# Designing a minibinder against a FAS1-like dehydratase domain

The surface covered by this binder lies on a bacterial FAS1-like dehydratase domain-containing protein. It takes in a largely nonpolar stretch of helix, a second helical segment with the loop that follows it, a loop near the N-terminus, and some strand residues. The binder is a helical miniprotein of 92 residues.

Target sequence: MKSGKEVMSKSLNQTFQLPIGTLDDARKLIGTKTGPTRSDVPMDLSTAMALCGIIEDPNPNYWHAAVSEEIWGARIVPPAMLKGAFCTLPWYPPGVPRAQRTMGAAIVPLPANTLINVGTEETFHRPIRAGDWLTLTEILESVSDEKQTALGPGYFITTKIEWHDETGALVAEGRNILLRYRVEEEADA

Starting binder: GEKSAKEYFEEILESLEKGKLKEARETLIEFLRYVQLNGFSGSDTPLYFNVAIKLVLIVMRAEKGDEKAKEVLKKAAEAKSIEEIAKIVESN

Modelled complex:
Amino acid sequence: MKSGKEVMSKSLNQTFQLPIGTLDDARKLIGTKTGPTRSDVPMDLSTAMALCGIIEDPNPNYWHAAVSEEIWGARIVPPAMLKGAFCTLPWYPPGVPRAQRTMGAAIVPLPANTLINVGTEETFHRPIRAGDWLTLTEILESVSDEKQTALGPGYFITTKIEWHDETGALVAEGRNILLRYRVEEEADA
Amino acid sequence: GEKSAKEYFEEILESLEKGKLKEARETLIEFLRYVQLNGFSGSDTPLYFNVAIKLVLIVMRAEKGDEKAKEVLKKAAEAKSIEEIAKIVESN
């Protein structure tokens, strides 16, 4: 009897490739810095408020200008906006340069074809202001030995991230912990 | 289990094609919360995140009967890349 499971009919093109190599190759890259990468657009207040409405974040700093101006001297956006901060635009007019962004973990060669983020930590030195232009720098800190995980054997990558504003002041800093592992597409064949 | 941003969006587009707007909205919100807590791999994560925000709003308008929103979602369901989806939703 055939499975009643629905087969997904939609397929989106991948937008990046992961380098393949050895653990020794990966470890030679520890200390490598990617960036600085500048955001293509400033932090957008209306997008931030839309996010707050979607996830039902009631924080008055995001909803009431009088509150945020009194406390911070500016309109502010939630920390989650860092996740969208470095969005490449879908189109640029001729002659406008397109910033290319490469995650520090995405340059690491390993014998694994899949990358997922499994942890993140951020510390903010100030809130993000509407209108901020941010710059991101990332440093490869470590690559683990092969580990057994729930997703199979894989390698943990830790990167350190710093976000600066256009004056060079540190707005936020943190770490990402990522897992590189191999997915076999033909496991059931 | 865990899904990539691409897999989340493939599921979302499938729901949109089938007219399952509530399911599409719920999956989009699940994706947004997941990215907030865990981040996402790849240099295209910011684009998926920003597109998801705009797409939830369009789905909500379509749920209320907005015909222009329904047309946008039909085009989005046919897209082959996140960049195409971004172009389709950017005028909202």

Each design mutates the parent sequence, meaning the best binder so far, and is compared with it. The structures, and every verdict on whether binding rises, falls or holds, come from computation and not from experiment.

1. Mutating isoleucine 53 to leucine is predicted to impair binding. In the parent, this helix 3 residue rests against the target's Thr47, Leu51 and Ile54. The mutant cannot be placed on the target with confidence, so its contacts are unknown. Leucine is just as large and nonpolar but branches one carbon farther out, which suggests that shape matters here.

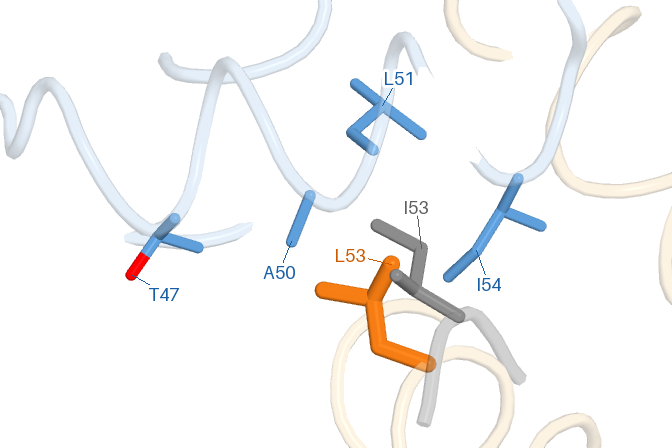
Isoleucine 53 to leucine beside target Thr47, Ala50, Leu51 and Ile54, with the old side chain in gray, the new one in orange and target residues in blue. Here and below, any dashes link polar atoms that lie close in one sampled model; the text follows the consensus of the predictions, so the two can differ.

2. With leucine 57 changed to glutamate, computed binding goes down. Leu57, one turn farther along helix 3, lies against the target's Ile54. No reliable complex emerges for the mutant, but a carboxylate is probably a poor partner for that hydrocarbon side chain.

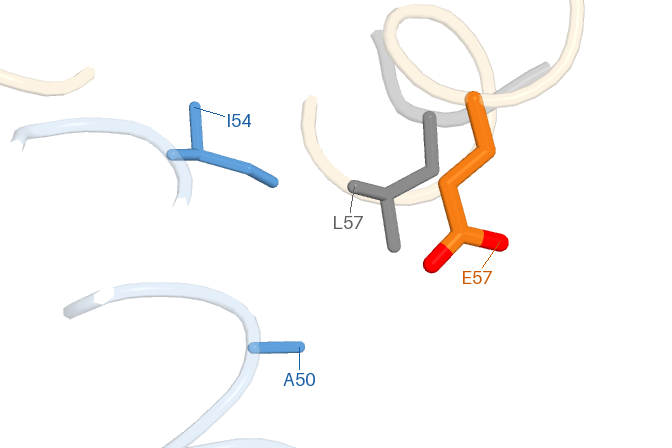
Leucine 57 to glutamate, with target Ala50 and Ile54.

3. Phenylalanine 49 to tyrosine gives a predicted loss. The parent's ring projects from helix 3 onto the target's Leu51, Lys83 and Gly84. Tyrosine adds only a hydroxyl, yet the binding mode becomes uncertain. The site may lack either room or a hydrogen-bond partner for a polar group.

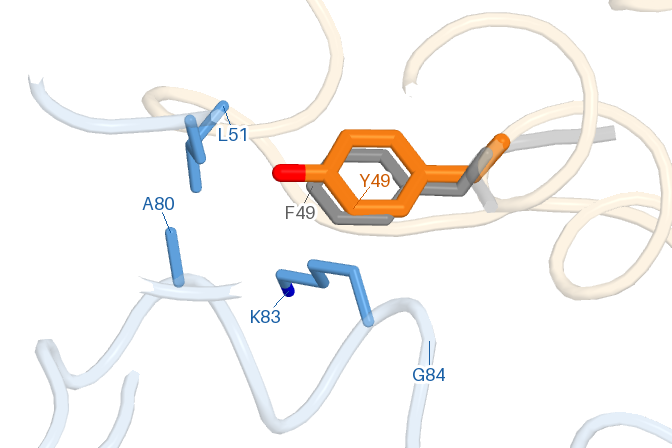
Phenylalanine 49 to tyrosine, overlaid on the parent's pose, with target Leu51, Ala80, Lys83 and Gly84.

4. Changing valine 35 to isoleucine leaves computed binding about level. Val35, in helix 2, touches the target's Lys83. The extra carbon brings no evident benefit, and because the mutant's placement is unreliable, we cannot say that the contact survives. The parent is kept.

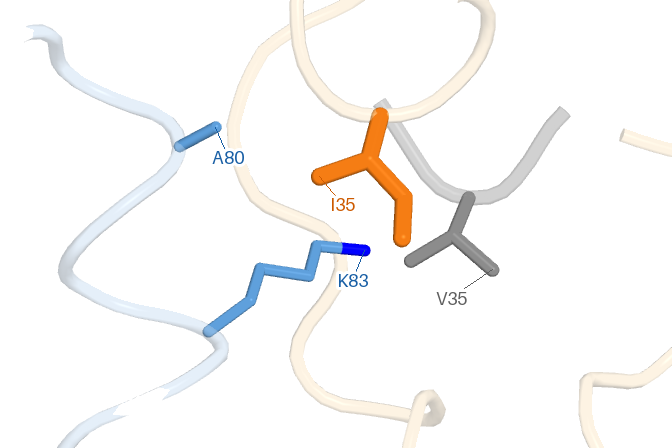
Valine 35 to isoleucine, with target Ala80 and Lys83.

5. Leucine 47 to lysine is expected to bind about as well as the parent, which stays in place. Both side chains reach from helix 3 to the target's Cys87, although the binder's Asn50 loses its own contact with that cysteine. Lysine's hydrocarbon stem can plausibly stand in for leucine while its charged tip remains in water.

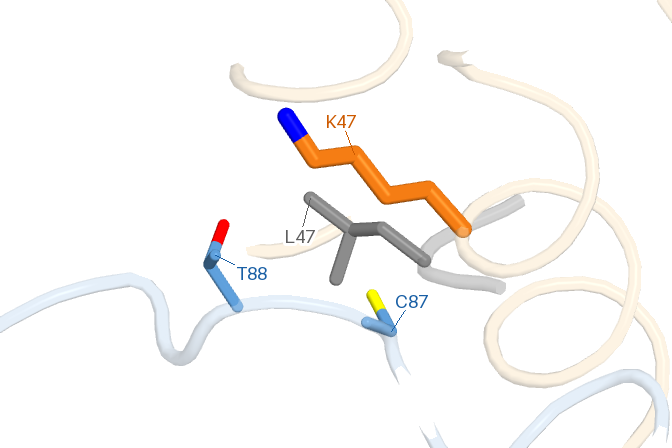
Leucine 47 to lysine, with target Cys87 and Thr88.

6. The design with tyrosine 48 changed to glutamine is inferior by the score. This helix 3 tyrosine only grazes the target's Leu12, and the mutant has no dependable placement. So slight a contact hardly explains the result; the ring may instead help support the binder's own fold.

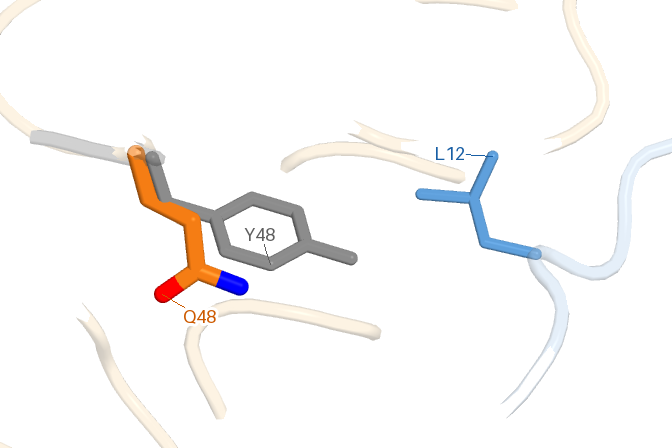
Tyrosine 48 to glutamine, with target Leu12.

7. Leucine 13 to isoleucine, leucine 47 to tyrosine and asparagine 50 to tyrosine together are predicted to impair binding. In the parent, Leu13 of helix 1 meets the target's Lys10 and Leu12. On helix 3, Leu47 and Asn50 both touch target Cys87, and Asn50 hydrogen-bonds to the backbone of target Gly84. The mutant's arrangement is unresolved. Two new rings could crowd this region, but no single mutation can be blamed.

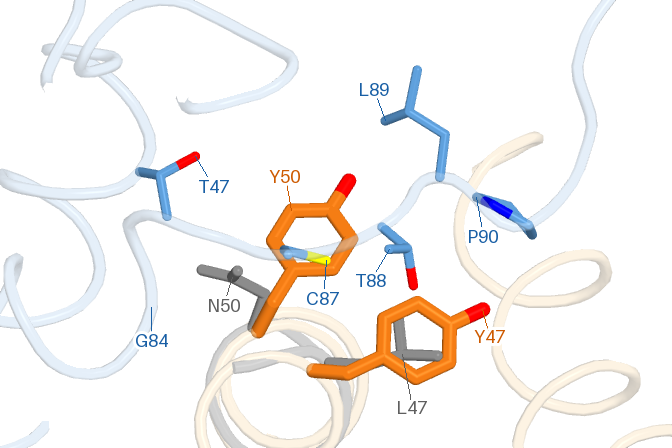
Asparagine 50 and leucine 47, each to tyrosine, overlaid on the parent's pose, with target Thr47, Gly84, Cys87, Thr88, Leu89 and Pro90.

8. Combining leucine 37 to asparagine, leucine 47 to methionine and lysine 80 to tyrosine produces a large predicted gain. Position 37, in helix 2, only brushes the target's Thr120 before and after. Met47 touches target Thr88 where leucine touched Cys87, and the binder's Asn50 also leaves Cys87. In a binder loop, Tyr80 keeps the hydrogen bonds that lysine made to target Asn13; these use the binder's backbone and so need no particular side chain. Such modest shifts do not explain the size of the gain, and the credit belongs to the three mutations jointly. This design becomes the parent sequence.

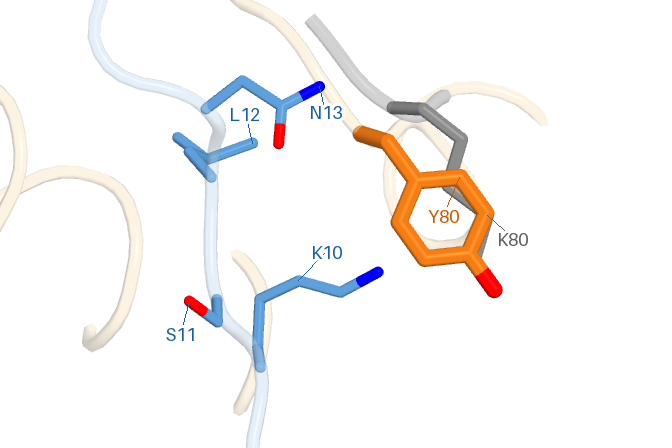
Lysine 80 to tyrosine, with target Lys10, Ser11, Leu12 and Asn13.

9. Computed binding falls sharply with leucine 32 to arginine, phenylalanine 40 to tyrosine and asparagine 50 to glutamine. In the parent, Leu32 of helix 2 skims the target's Leu51 and Ile54, the loop residue Phe40 leans on target Lys83, and Asn50 bonds to the backbone of target Gly84. No trustworthy complex is obtained for the mutant. A charge beside nonpolar residues, an added hydroxyl or an overlong amide could each contribute, and this design cannot separate them.

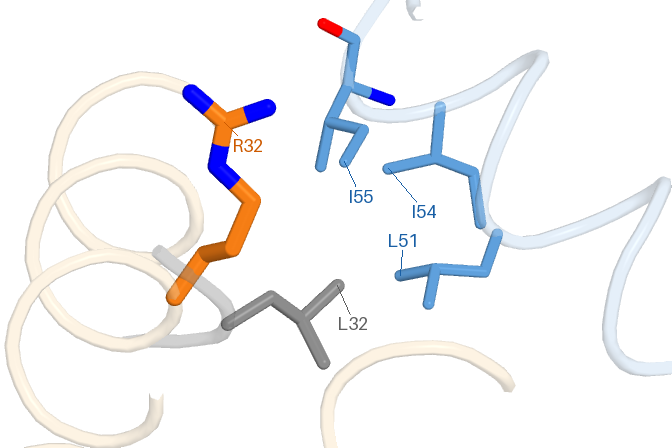
Leucine 32 to arginine, overlaid on the parent's pose, with target Leu51, Ile54 and Ile55.

10. The design carrying threonine 45 to glutamate is expected to be a stronger binder. Neither residue makes a lasting contact with the target. Elsewhere, the binder's Gln36 gains target Ile55 and its Phe49 gains target Met81, while its Ile29, Asn38 and Ala86 lose contacts with target Ile54, Asn117 and Pro90, respectively. The benefit may be indirect: position 45 lies in the first turn of helix 3, where a negative charge generally stabilizes a helix. Glu45 is carried forward.

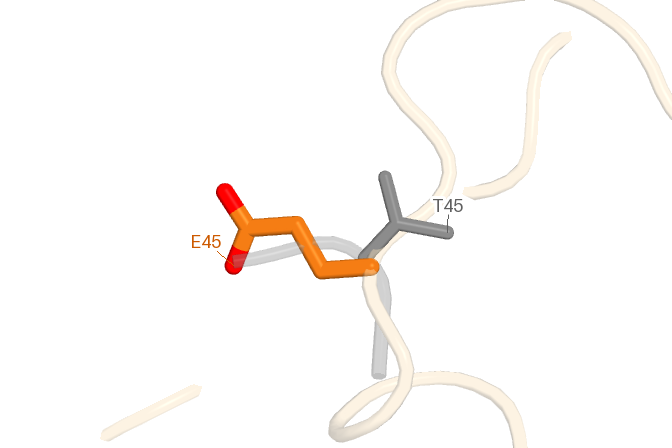
Threonine 45 to glutamate, with no target residue near enough to be drawn.

11. Valine 56 to methionine brings a predicted loss. Both residues touch the target's Ile54 from helix 3. The binder's Leu32 gains contact with Ile54 too, and its Asp44 gains a hydrogen bond to target Thr15, while its Phe49 loses target Met81. These exchanges give no clear explanation, though compact valine may cover the isoleucine at less cost than a long, flexible chain.

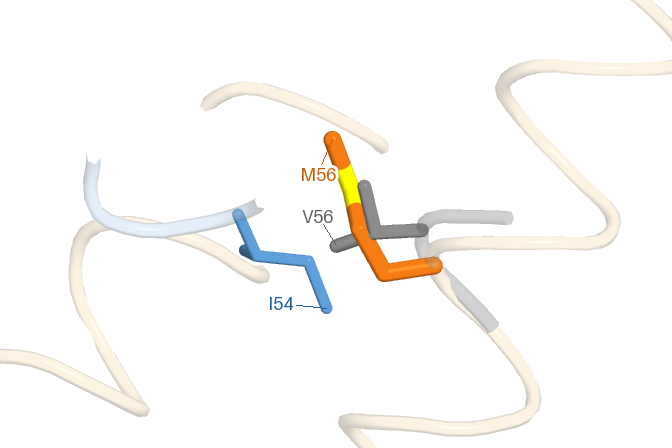
Valine 56 to methionine, with target Ile54.

12. When serine 43 becomes proline, computed binding goes up. The serine, in the loop just before helix 3, has no stable partner on the target, whereas proline nestles against the target's Phe16, Met103 and Ala106. Its nonpolar ring suits that cluster and may also stiffen the loop. The binder's Asp44 now engages target Thr15 and Phe16, and the backbone of its Val35 hydrogen-bonds to target Lys83, although some packing against target Ala80 and Gly84 is lost. Pro43 joins the parent sequence.

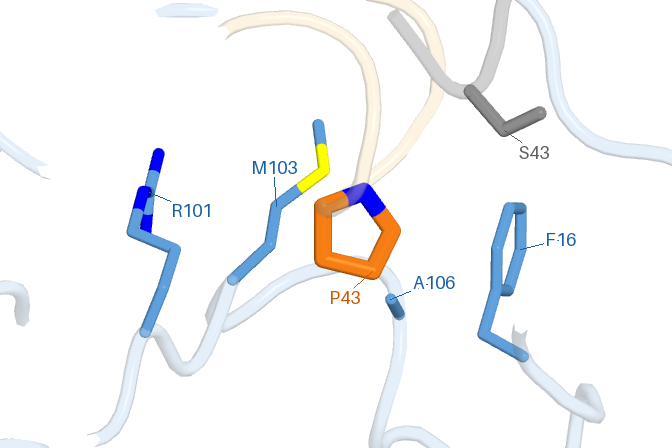
Serine 43 to proline, with the old binder overlaid on the new pose, beside target Phe16, Arg101, Met103 and Ala106.

13. Phenylalanine 49 to glutamate is predicted to impair binding severely. The ring's packing against the target's Lys83 and Gly84 gives way to a hydrogen bond with the Gly84 backbone. The backbones of binder Val35 and Asn38 also lose their bonds to Lys83, and a few new contacts elsewhere do not compensate. A nearby lysine is evidently not enough to make an acid welcome. Taken with the tyrosine result, this suggests that the site prefers a wholly nonpolar ring.

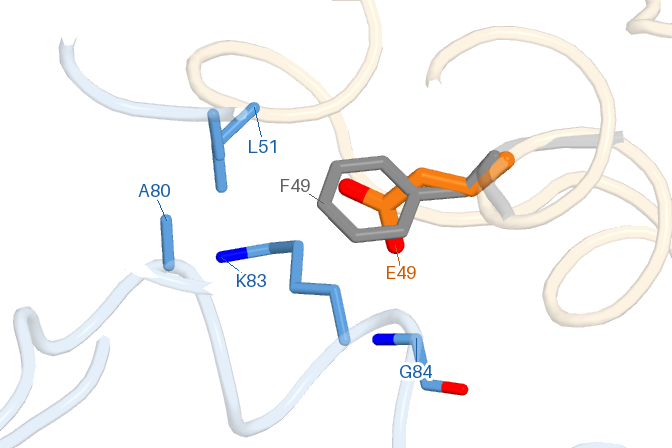
Phenylalanine 49 to glutamate, with target Leu51, Ala80, Lys83 and Gly84.

14. Isoleucine 12 to alanine makes no clear difference to computed binding and is not adopted. Neither side chain at this helix 1 position holds a contact with the target, which probably explains the tolerance. The binder's Ile29 and Ile85 pick up target Ile54 and Leu12, respectively, while its Val35 loses the bond to target Lys83.

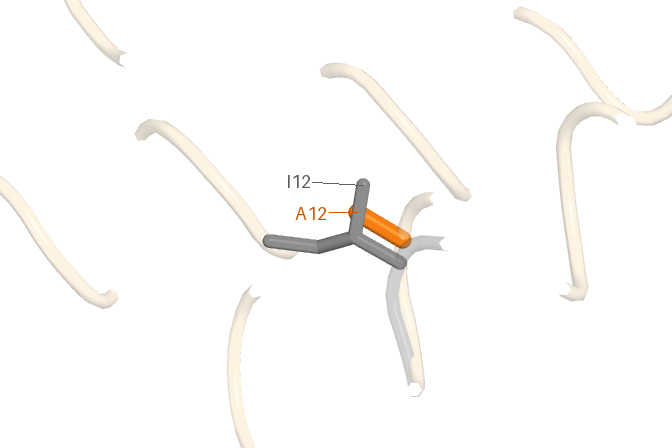
Isoleucine 12 to alanine, with no target residue within drawing range.

15. Shortening isoleucine 29 to valine is neutral by the score, so the parent stands. Both helix 2 residues make only glancing contact with the target's Ile54, leaving little for the missing carbon to cost. Among the shifts elsewhere, the binder's Asn50 gains a hydrogen bond to target Thr88 and its Met47 loses target Cys87.

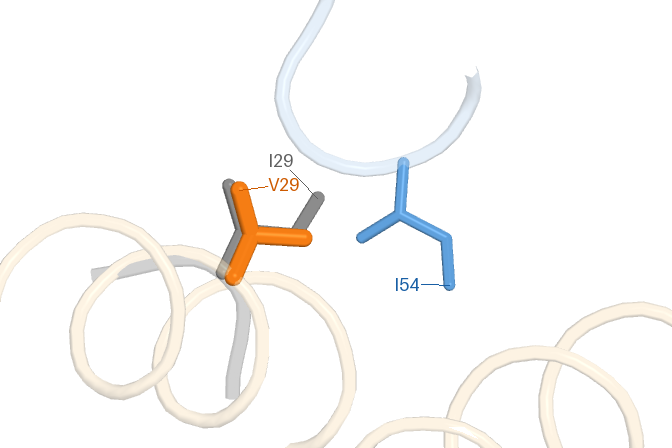
Isoleucine 29 to valine, with target Ile54.

16. With lysine 3 changed to arginine, predicted binding holds steady, and the parent is retained. The lysine, in the binder's N-terminal loop, just reaches the target's Ile116, while arginine has no persistent contact. Other contacts shuffle, with binder Met47 moving from target Cys87 to Thr88. Exchanging one positive side chain for another at the rim seems to matter little.

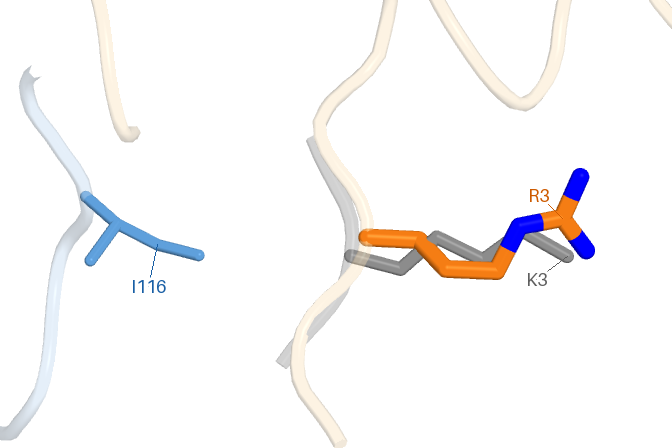
Lysine 3 to arginine, with target Ile116.

17. Leucine 13 to isoleucine, now on its own, yields neither a predicted gain nor a loss and is not kept. Leucine lies against the target's Leu12, whereas isoleucine only grazes target Lys10. New contacts may offset this: the binder's Glu10 hydrogen-bonds to target Ser11, and its Glu78 and Tyr80 engage target Lys10. The result hints that the tyrosines were the difficulty in design 7, although the parent has changed since then.

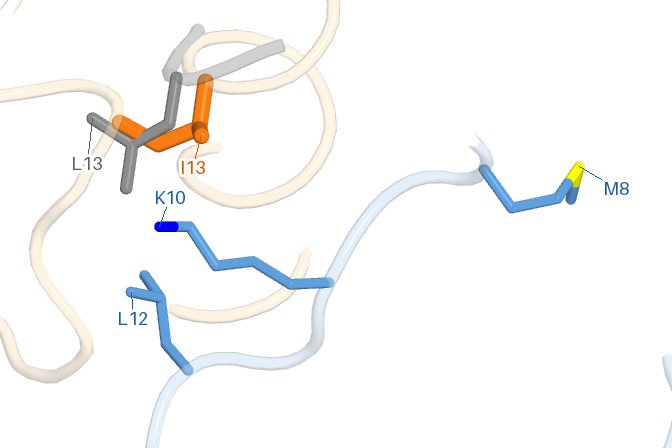
Leucine 13 to isoleucine, with target Met8, Lys10 and Leu12.

18. Lysine 6 to phenylalanine is expected to make a weaker binder. From helix 1, the ring keeps lysine's contact with the target's Leu12 and adds target Asn13. However, the binder's Glu10 loses its packing against Leu12, its Gln36 trades target Ile55 for Ala80, and its Val35 loses the bond to target Lys83. A rigid ring against this largely polar loop may disturb how the rest of the binder sits.

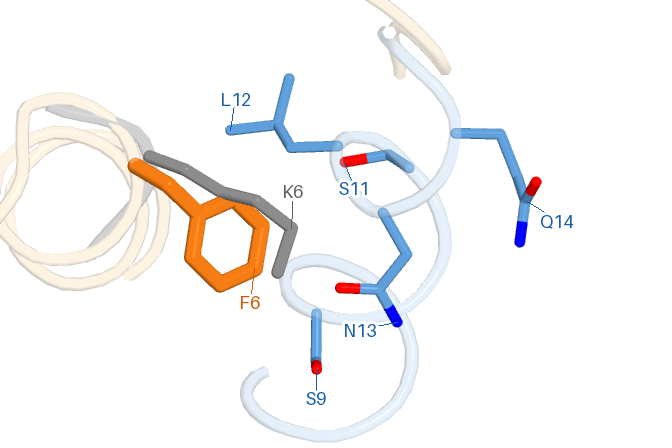
Lysine 6 to phenylalanine, with target Ser9, Ser11, Leu12, Asn13 and Gln14.

The best design overall is design 12, which differs from the start by Asn37, Pro43, Glu45, Met47 and Tyr80. It is predicted to bind far better than the starting binder, and its interface is modelled with confidence.

Final binder: GEKSAKEYFEEILESLEKGKLKEARETLIEFLRYVQNNGFSGPDEPMYFNVAIKLVLIVMRAEKGDEKAKEVLKKAAEAYSIEEIAKIVESN

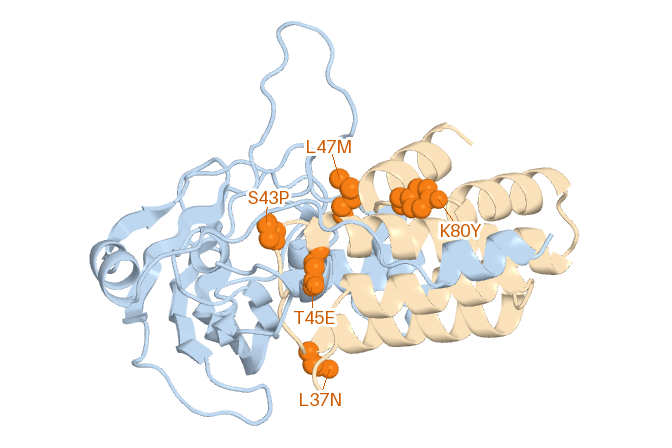
The final complex, with the target in pale blue, the binder in pale orange and the side chains that differ from the start as orange spheres.

For this target, the predictions favor a nonpolar face on the binder's helix 3. They prefer phenylalanine at 49 against target Lys83 and Gly84, isoleucine at 53 against target Thr47 and Leu51, and valine at 56 and leucine at 57 over target Ile54. Just before that helix, they favor proline at 43 against target Phe16, Met103 and Ala106. Glutamate at 45 and tyrosine at 48 are also preferred, perhaps for the binder's own structure. Asn37, Met47 and Tyr80 are supported only as a set.

Polar contacts surround this core in the model. The binder's Asn50 bonds to the backbone of target Gly84, and both designs that replace it fare worse, though each carries other mutations. Its Arg33 forms a salt bridge with target Glu56 and its Asp44 bonds to target Thr15, while its backbone engages target Asn13, Lys83 and Asn117. Binder positions 3, 12, 13 and 29 tolerate the substitutions tried. The predictions argue against an acid at 49 or 57, a hydroxyl on the ring at 49, altered branching at 53, a longer chain at 56, and phenylalanine in place of lysine at 6.